The target is a STAS/SEC14 domain-containing protein from Alcanivorax, and the binder is a 72-residue minibinder.

Target sequence: MLTLIPFDDSRVVGVRISGKITRPEFDSMVKELEDVLTRHDKVRVYVELESFGGVALDTLLEDLKFGVRHWRDVERKVVVSDADWVRRLGSLSSRLFSSIQVKVFERDQEQEAKAWICEE

Starting binder sequence: GEEAVERQLSGLDKVIEEEGVDPEQAERIYRYLEEKVRAYAASNPDEEKKREAREFVREIERRIRRIRRRRQ

Modelled complex:
Amino acid sequence: MLTLIPFDDSRVVGVRISGKITRPEFDSMVKELEDVLTRHDKVRVYVELESFGGVALDTLLEDLKFGVRHWRDVERKVVVSDADWVRRLGSLSSRLFSSIQVKVFERDQEQEAKAWICEE
Amino acid sequence: GEEAVERQLSGLDKVIEEEGVDPEQAERIYRYLEEKVRAYAASNPDEEKKREAREFVREIERRIRRIRRRRQ
Repeated sequence: MLTLIPFDDSRVVGVRISGKITRPEFDSMVKELEDVLTRHDKVRVYVELESFGGVALDTLLEDLKFGVRHWRDVERKVVVSDADWVRRLGSLSSRLFSSIQVKVFERDQEQEAKAWICEE
Repeated sequence: GEEAVERQLSGLDKVIEEEGVDPEQAERIYRYLEEKVRAYAASNPDEEKKREAREFVREIERRIRRIRRRRQ
């Protein structure tokens, strides 16, 4: 399940993920990111992971394929999750795509996460 | 199975090729994926998911070896 999270900042695409992402849901997210890029040079991505039990392997693959295609287009990424393995892995993406500022937040830090992704 | 894992990873192979990713960066991408898959397996209590993850790791490592052989 992937649903969009509305933001007042037109640079930001927010998504909430629980469990497996379907192909139509993934394509919808990609369309939103591309729409932002028609108006801005860079996009900012805000991700909430809500599921107990983690993310499916095919979701990891789709995220990585997206990153390979668009890493030059993303300037900031937030991941919000209470899962320890997500928090540890979130920092590794900054080593792979160093042009992207990445921060990982716990779910009780949602307001801080939303403030940071919208900062200048 | 092994064929399903190969099919899933071939999608990533294609994107890497289409974007013209150089061999050193391609190896870093596969190593990053391997780390994520291992972390997923370590946190997942489901033995079937752990088995699937181990199959993914084996296929990823095969790709890394191919990249290294092409470079020298």

Everything below, structures and better-or-worse calls alike, is computed: the binding labels rest on how predicted complexes score at the interface, not on any measurement.

The first variant is V15E/E35M, made on the starting design, which is the running best at this point. Val15 is in the binder's helix 1 and rests against the target's Lys65, Val68 and Arg69. Glu35, in helix 2, lies against the target's Leu92. It is the V15E/E35M variant whose predicted binding to the target is assessed here, and that binding is much weaker than that of the running best. The model no longer settles on a reliable placement for either new side chain, so there are no contacts to reason from, and the two replacements can't be told apart. The starting design stays the running best.

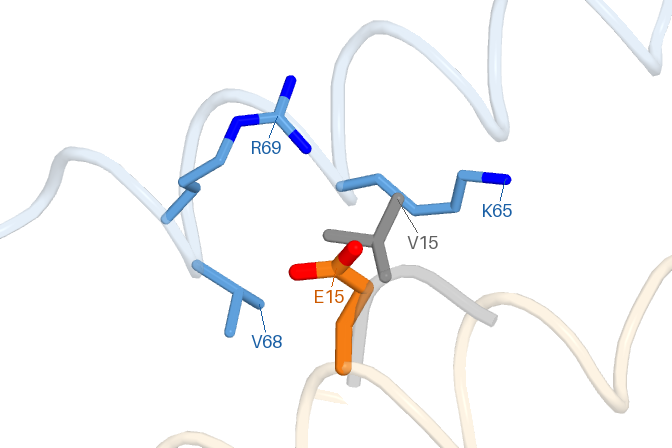
Close-up of V15E, with the old side chain in gray, the new one in orange and the target's Lys65, Val68 and Arg69 in blue. Dashes in these pictures mark polar contacts in a single prediction; the text follows the consensus of the predictions, so the two can differ.

Next is K36M/F56Y. Lys36 sits in the binder's helix 2 and lies over the target's Leu60 and Leu89. Phe56, in helix 3, contacts the target's Leu57 and Leu61. Re: K36M/F56Y on this binder, it is predicted to bind the target more tightly. Met36 covers the same two leucines without burying a charge there, which is a plausible part of the gain. Tyr56 keeps Leu57, gives up Leu61 and forms a hydrogen bond to the target's Asp58. Elsewhere, the binder's Gln8 now touches Asp58, the Tyr40 side chain hydrogen-bonds to the backbone of the target's Val55, and Glu52 ends up near Asp58, a pairing of like charges. The two replacements came together, so the credit is shared. Both are carried forward.

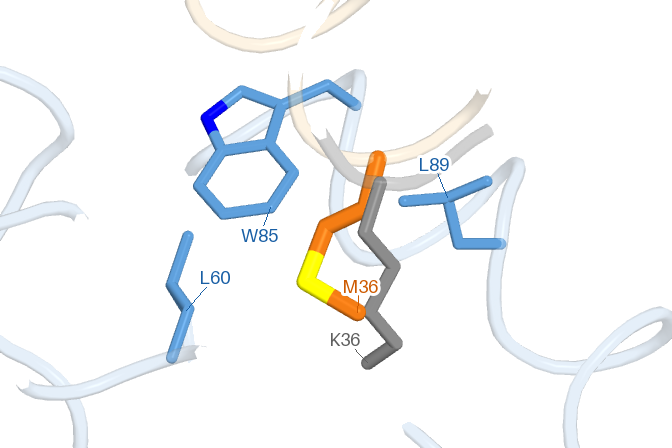
Close-up of K36M with the target's Leu60, Trp85 and Leu89.

Now Y40W. In the running best, Tyr40 in helix 2 hydrogen-bonds through its side chain to the backbone of the target's Val55 and rests on Leu57 and Trp85. The effect of Y40W on predicted binding, judged against the running best, is an improvement. Trp40 keeps the hydrogen bond and Leu57, and trades Trp85 for Leu60. Nearby, the binder's Glu35 regains Leu92 and Met36 adds Leu64, while Gln8 loses Asp58, Leu12 loses Leu61 and Glu52 loses Leu57. This is a single replacement, so the gain belongs to it. The likely reason is that tryptophan offers a larger aromatic surface to the leucines while still being able to hydrogen-bond. Trp40 is carried forward.

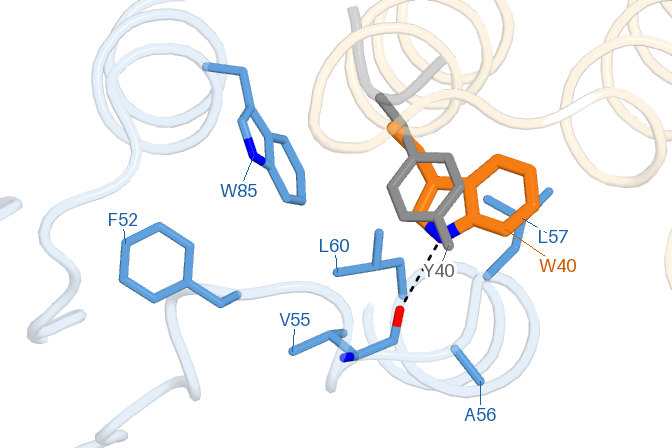
Close-up of Y40W with the target's Phe52, Val55, Ala56, Leu57, Leu60 and Trp85.

The next variant is A39L/R58E. Ala39, in helix 2, touches the target's Trp85. Arg58, in helix 3, has no lasting contact with the target. It is the A39L/R58E variant whose predicted binding is assessed here, and that binding is stronger than that of the running best. Leu39 now reaches Arg88 and Leu89 in place of Trp85, while Glu58 is as free of contacts as the arginine was. The visible change is all at position 39, where a longer hydrophobic side chain probably covers more of the target than alanine could. Still, R58E swaps a positive charge for a negative one, and its share can't be ruled out. Both replacements are carried forward.

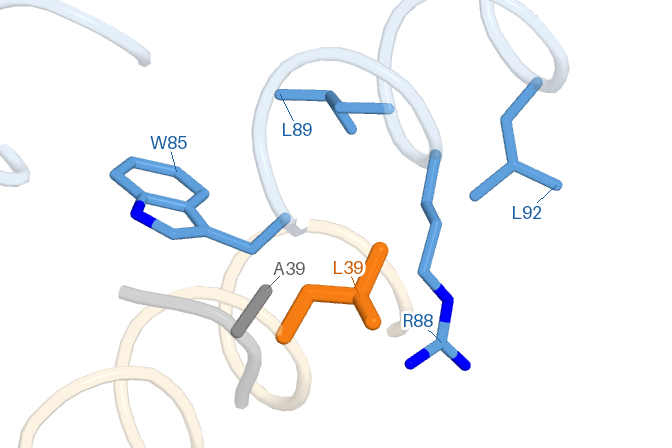
Close-up of A39L with the target's Trp85, Arg88, Leu89 and Leu92.

Then Y32P/M36F, both in helix 2. Tyr32 is one of the busiest residues in the binder, touching the target's Leu64, Leu89, Leu92, Ser93 and Leu96. Met36 covers Leu60 and Leu89. Re: Y32P/M36F on this binder, it is predicted to bind the target far more loosely. Pro32 keeps only Leu92. Phe36 does well on paper, reaching Leu57, Leu60, Trp85 and Leu89, and the binder's Tyr56 picks up Leu61. Against that, Glu18 loses its salt bridge with the target's Arg69, Trp40 loses Leu60 and Ser43 loses Trp85. Proline fits poorly inside a helix and is much smaller than tyrosine, so it is the likelier culprit, though the pair was never separated. Tyr32 and Met36 stay.

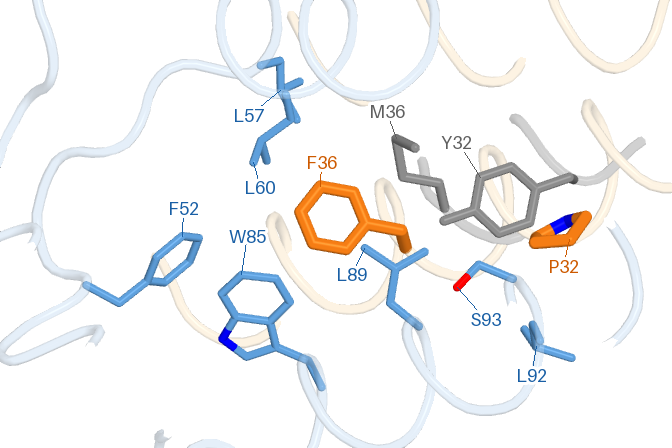
Close-up of M36F and Y32P with the target's Phe52, Leu57, Leu60, Trp85, Leu89, Leu92 and Ser93.

V57I is a small change in helix 3, at a residue with no lasting contact with the target. The effect of V57I on predicted binding, judged against the running best, is neutral. Ile57 makes no lasting contact either. The two side chains are similar in size and character, and neither meets the target, so a flat result is what one would expect. Val57 stays.

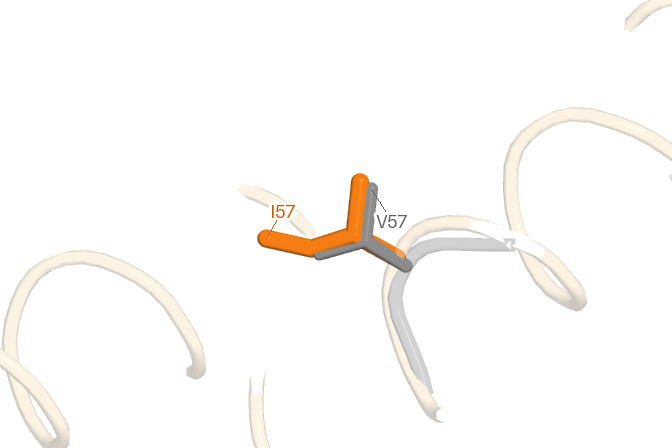
Close-up of V57I, where no target residue is close enough to be drawn.

Q25M/E47P pairs a residue at the edge with one away from the target. Gln25, in helix 2, just grazes the target's Leu96, and Glu47, in helix 3, makes no lasting contact. It is the Q25M/E47P variant whose predicted binding is assessed here, and that binding is on par with that of the running best. Met25 sits properly against Leu96 and Phe97, while Pro47 touches nothing on the target. The extra hydrophobic contact doesn't show up as a gain. Whether it is worth little, or is offset by the proline, the contacts can't say. Neither replacement is kept.

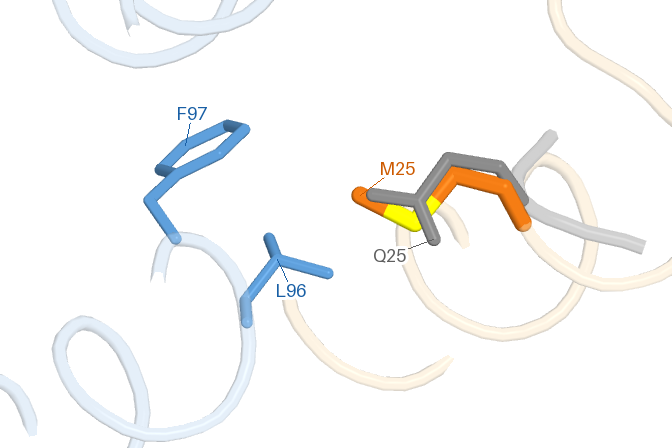
Close-up of Q25M with the target's Leu96 and Phe97.

L12K/S43K puts two lysines into the interface. Leu12, in helix 1, lies against the target's Leu61, Leu64 and Lys65. Ser43, in helix 2, touches Trp85. Re: L12K/S43K on this binder, it is predicted to bind the target far more loosely. Neither lysine gets a trustworthy position in the model. A reasonable inference is that a positive charge is a poor replacement for leucine beside two target leucines and a target lysine, but S43K may share the blame. Leu12 and Ser43 stay.

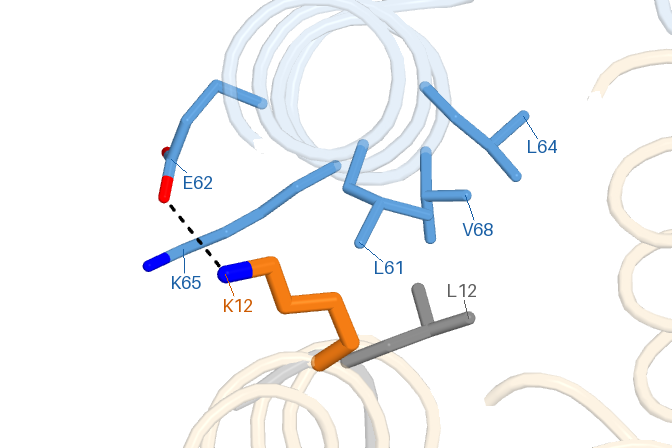
Close-up of L12K with the target's Leu61, Glu62, Leu64, Lys65 and Val68.

V15E comes up again, this time alone and on the improved background. Val15 still rests on the target's Lys65, Val68 and Arg69. The effect of V15E on predicted binding, judged against the running best, is neutral. Glu15 keeps all three contacts and adds a salt bridge with Arg69, while the binder's Glu18 loses its own salt bridge to that same arginine. Gln8 also gains a hydrogen bond from its backbone to Lys65. One acid seems to have taken over from another, which would fit the flat result. It also suggests that V15E alone doesn't account for the collapse of V15E/E35M, although the background has changed since then. Val15 stays.

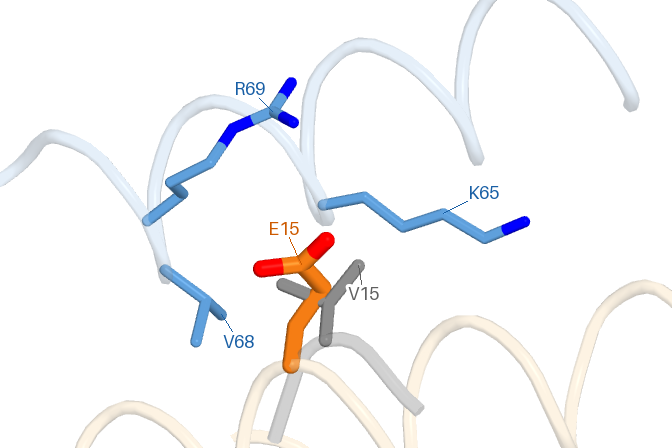
Close-up of V15E on the improved background, with the target's Lys65, Val68 and Arg69.

Y32F/L39K returns to two helix 2 positions. Tyr32 touches the target's Leu64, Leu89, Leu92, Ser93 and Leu96, and Leu39 lies on Arg88 and Leu89. It is the Y32F/L39K variant whose predicted binding is assessed here, and that binding is weaker than that of the running best. Phe32 keeps everything except Leu89. Lys39 touches Trp85 and Leu89, but its charge now sits close to the like charge of Arg88, which probably hurts. Val15 also loses Lys65, and Glu18 loses its salt bridge with Arg69. How the loss divides between the two replacements is open. Tyr32 and Leu39 stay.

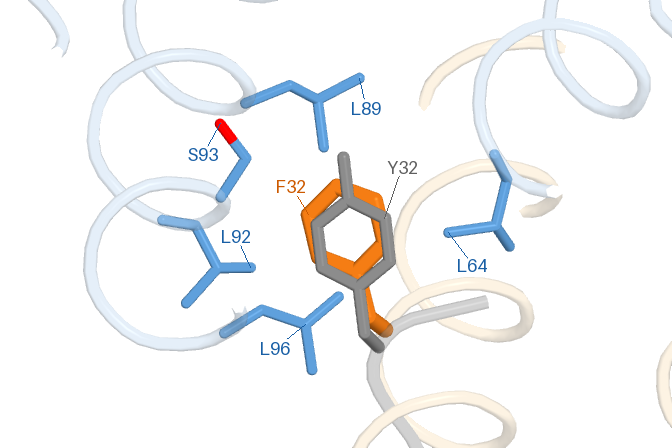
Close-up of Y32F with the target's Leu64, Leu89, Leu92, Ser93 and Leu96.

Q8R/G11D adds charge to helix 1. Gln8 rests on the target's Leu61 and hydrogen-bonds to Lys65, while Gly11 only brushes Lys65. Re: Q8R/G11D on this binder, it is predicted to bind the target just like the running best. On contacts alone it looks like an upgrade: Arg8 touches Asp58 and Leu61 and forms a salt bridge with Asp58, Asp11 forms one with Lys65, and the binder's Glu52 is no longer crowding Asp58. The contacts don't explain why none of this registers as a gain. Gln8 and Gly11 stay.

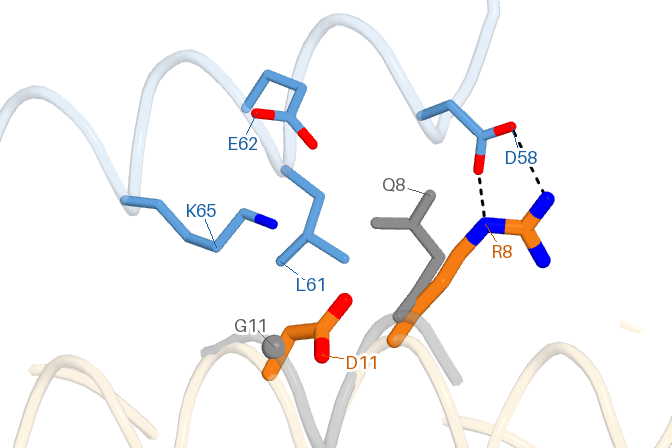
Close-up of Q8R and G11D with the target's Asp58, Leu61, Glu62 and Lys65.

E18L tests a salt bridge directly: Glu18, in helix 1, pairs with the target's Arg69. The effect of E18L on predicted binding, judged against the running best, is neutral. Leu18 makes no lasting contact with the target, so the salt bridge is simply gone. A likely reason it isn't missed is that the neighboring Glu19 also pairs with Arg69 in the running best. Glu18 stays.

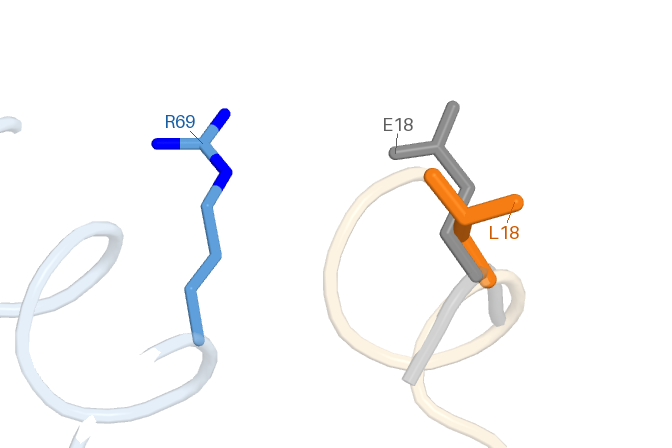
Close-up of E18L with the target's Arg69.

E19K/E52L removes two acids. Glu19, in helix 1, touches the target's Val68 and Arg69 and forms a salt bridge with Arg69. Glu52, in helix 3, sits near the like charge of Asp58. It is the E19K/E52L variant whose predicted binding is assessed here, and that binding is on par with that of the running best. Lys19 still touches Val68 and Arg69 but has no salt bridge, and Glu18 loses its own as well. Leu52 barely meets Leu57. Relief of the clash at Asp58 may offset what is lost at Arg69, but the pair can't show that. Glu19 and Glu52 stay.

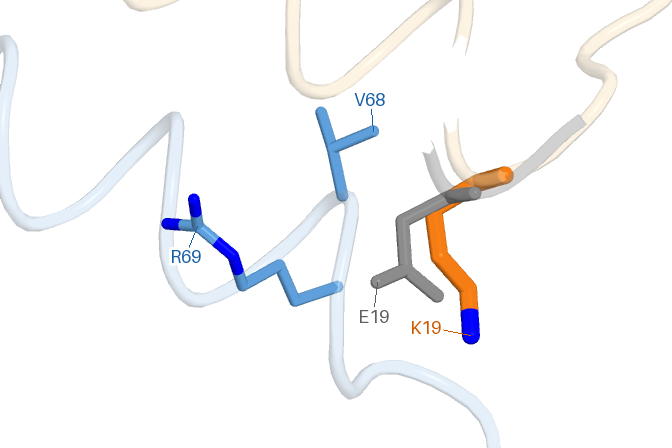
Close-up of E19K with the target's Val68 and Arg69.

E18D/I29A combines a shorter acid in helix 1 with a trimmed side chain in helix 2. Glu18 has its salt bridge with the target's Arg69, and Ile29 nestles against Leu64, Val68 and Leu96. Re: E18D/I29A on this binder, it is predicted to bind the target far more loosely. Asp18 makes no lasting contact, and Ala29 keeps only Leu96. Since E18L also emptied position 18 at no predicted cost, the lost hydrophobic contact at position 29 is the stronger suspect, though I29A wasn't tried alone. Glu18 and Ile29 stay.

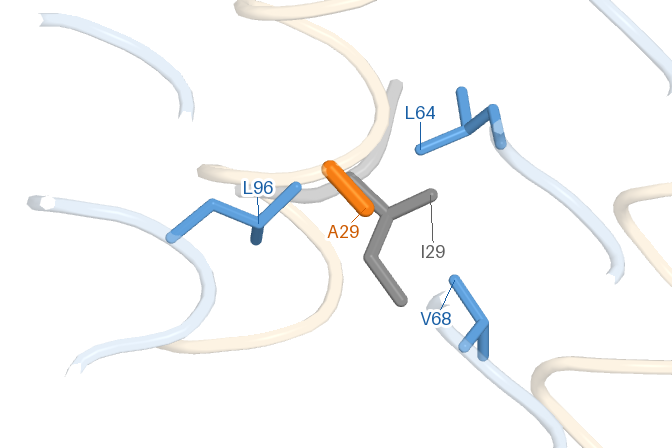
Close-up of I29A with the target's Leu64, Val68 and Leu96.

E35Y/V37W brings two large aromatics into helix 2. Glu35 lies against the target's Leu92, and Val37 against Leu57. The effect of E35Y/V37W on predicted binding, judged against the running best, is a large reduction. Tyr35 reaches Leu89 as well as Leu92, and Trp37 still touches Leu57. The damage shows up next door: Trp40 loses both its hydrogen bond to Val55's backbone and its contact with Leu60, and Ser43 swaps Trp85 for Phe52. The added bulk has probably disturbed how helix 2 sits, but which aromatic is responsible isn't clear. Glu35 and Val37 stay.

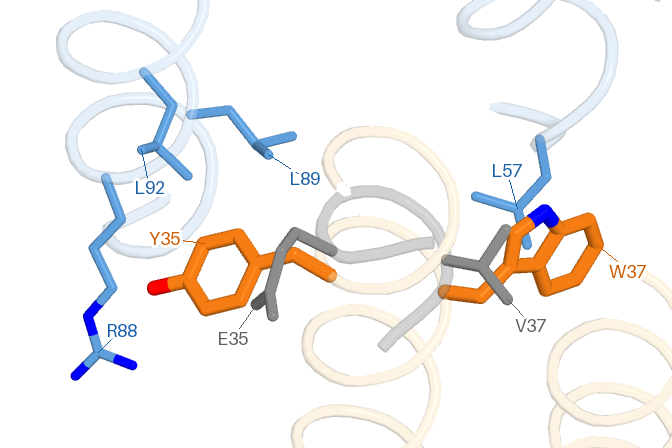
Close-up of E35Y and V37W with the target's Leu57, Arg88, Leu89 and Leu92.

V37L makes a gentler change at the same helix 2 position, where Val37 touches the target's Leu57. It is the V37L variant whose predicted binding is assessed here, and that binding is on par with that of the running best. Leu37 still touches Leu57. Around it, the binder's Glu52 moves onto Leu57 and away from Asp58, and Tyr56 adds Leu61. One modest hydrophobic side chain has replaced another against the same leucine, which probably explains the flat result. Val37 stays.

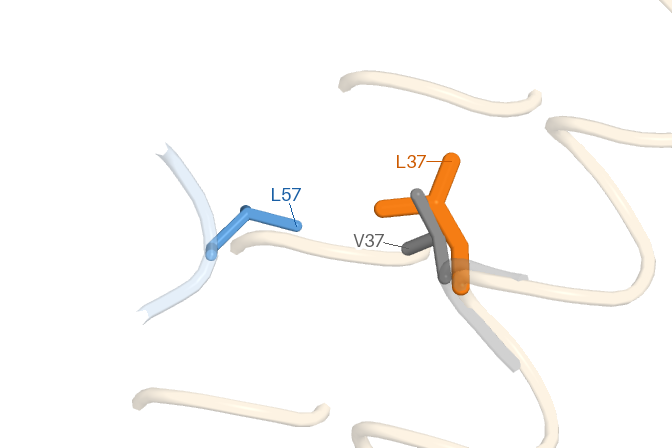
Close-up of V37L with the target's Leu57.

The overall best is therefore the starting design plus K36M/F56Y, Y40W and A39L/R58E, and its predicted binding is far stronger than the start's.

Final binder sequence: GEEAVERQLSGLDKVIEEEGVDPEQAERIYRYLEEMVRLWAASNPDEEKKREAREYVEEIERRIRRIRRRRQ

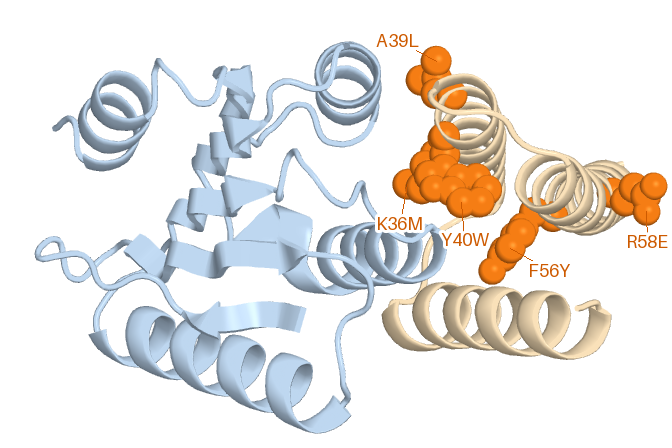
The whole final complex, with the target in pale blue, the binder in pale orange and the side chains that differ from the start as orange spheres.

So what does this target want? The predictions favor a helix 2 that lays a hydrophobic and aromatic face along the target's leucines. Position 40 has the clearest evidence: a tryptophan that covers Leu57 and Leu60 and hydrogen-bonds to Val55's backbone. Methionine at 36 and leucine at 39 suit the surface around Leu60, Arg88 and Leu89, although each arrived with a partner. Keep Tyr32 and Ile29, which bridge Leu64 to Leu96, and Leu12 in helix 1; every variant that changed one of them lost ground, always alongside a second replacement. Position 37 takes valine or leucine equally well. In helix 3, tyrosine at 56 can pair with Asp58.

Acids at 15, 18 and 19 can all pair with Arg69, but they look interchangeable, so stacking up more of them is unlikely to help much. What the predictions warn against is proline within helix 2, lysine facing the leucines or Arg88, and large aromatics at 35 and 37 together. Position 35 calls for caution in general, since both variants that changed it fell sharply, each with a partner.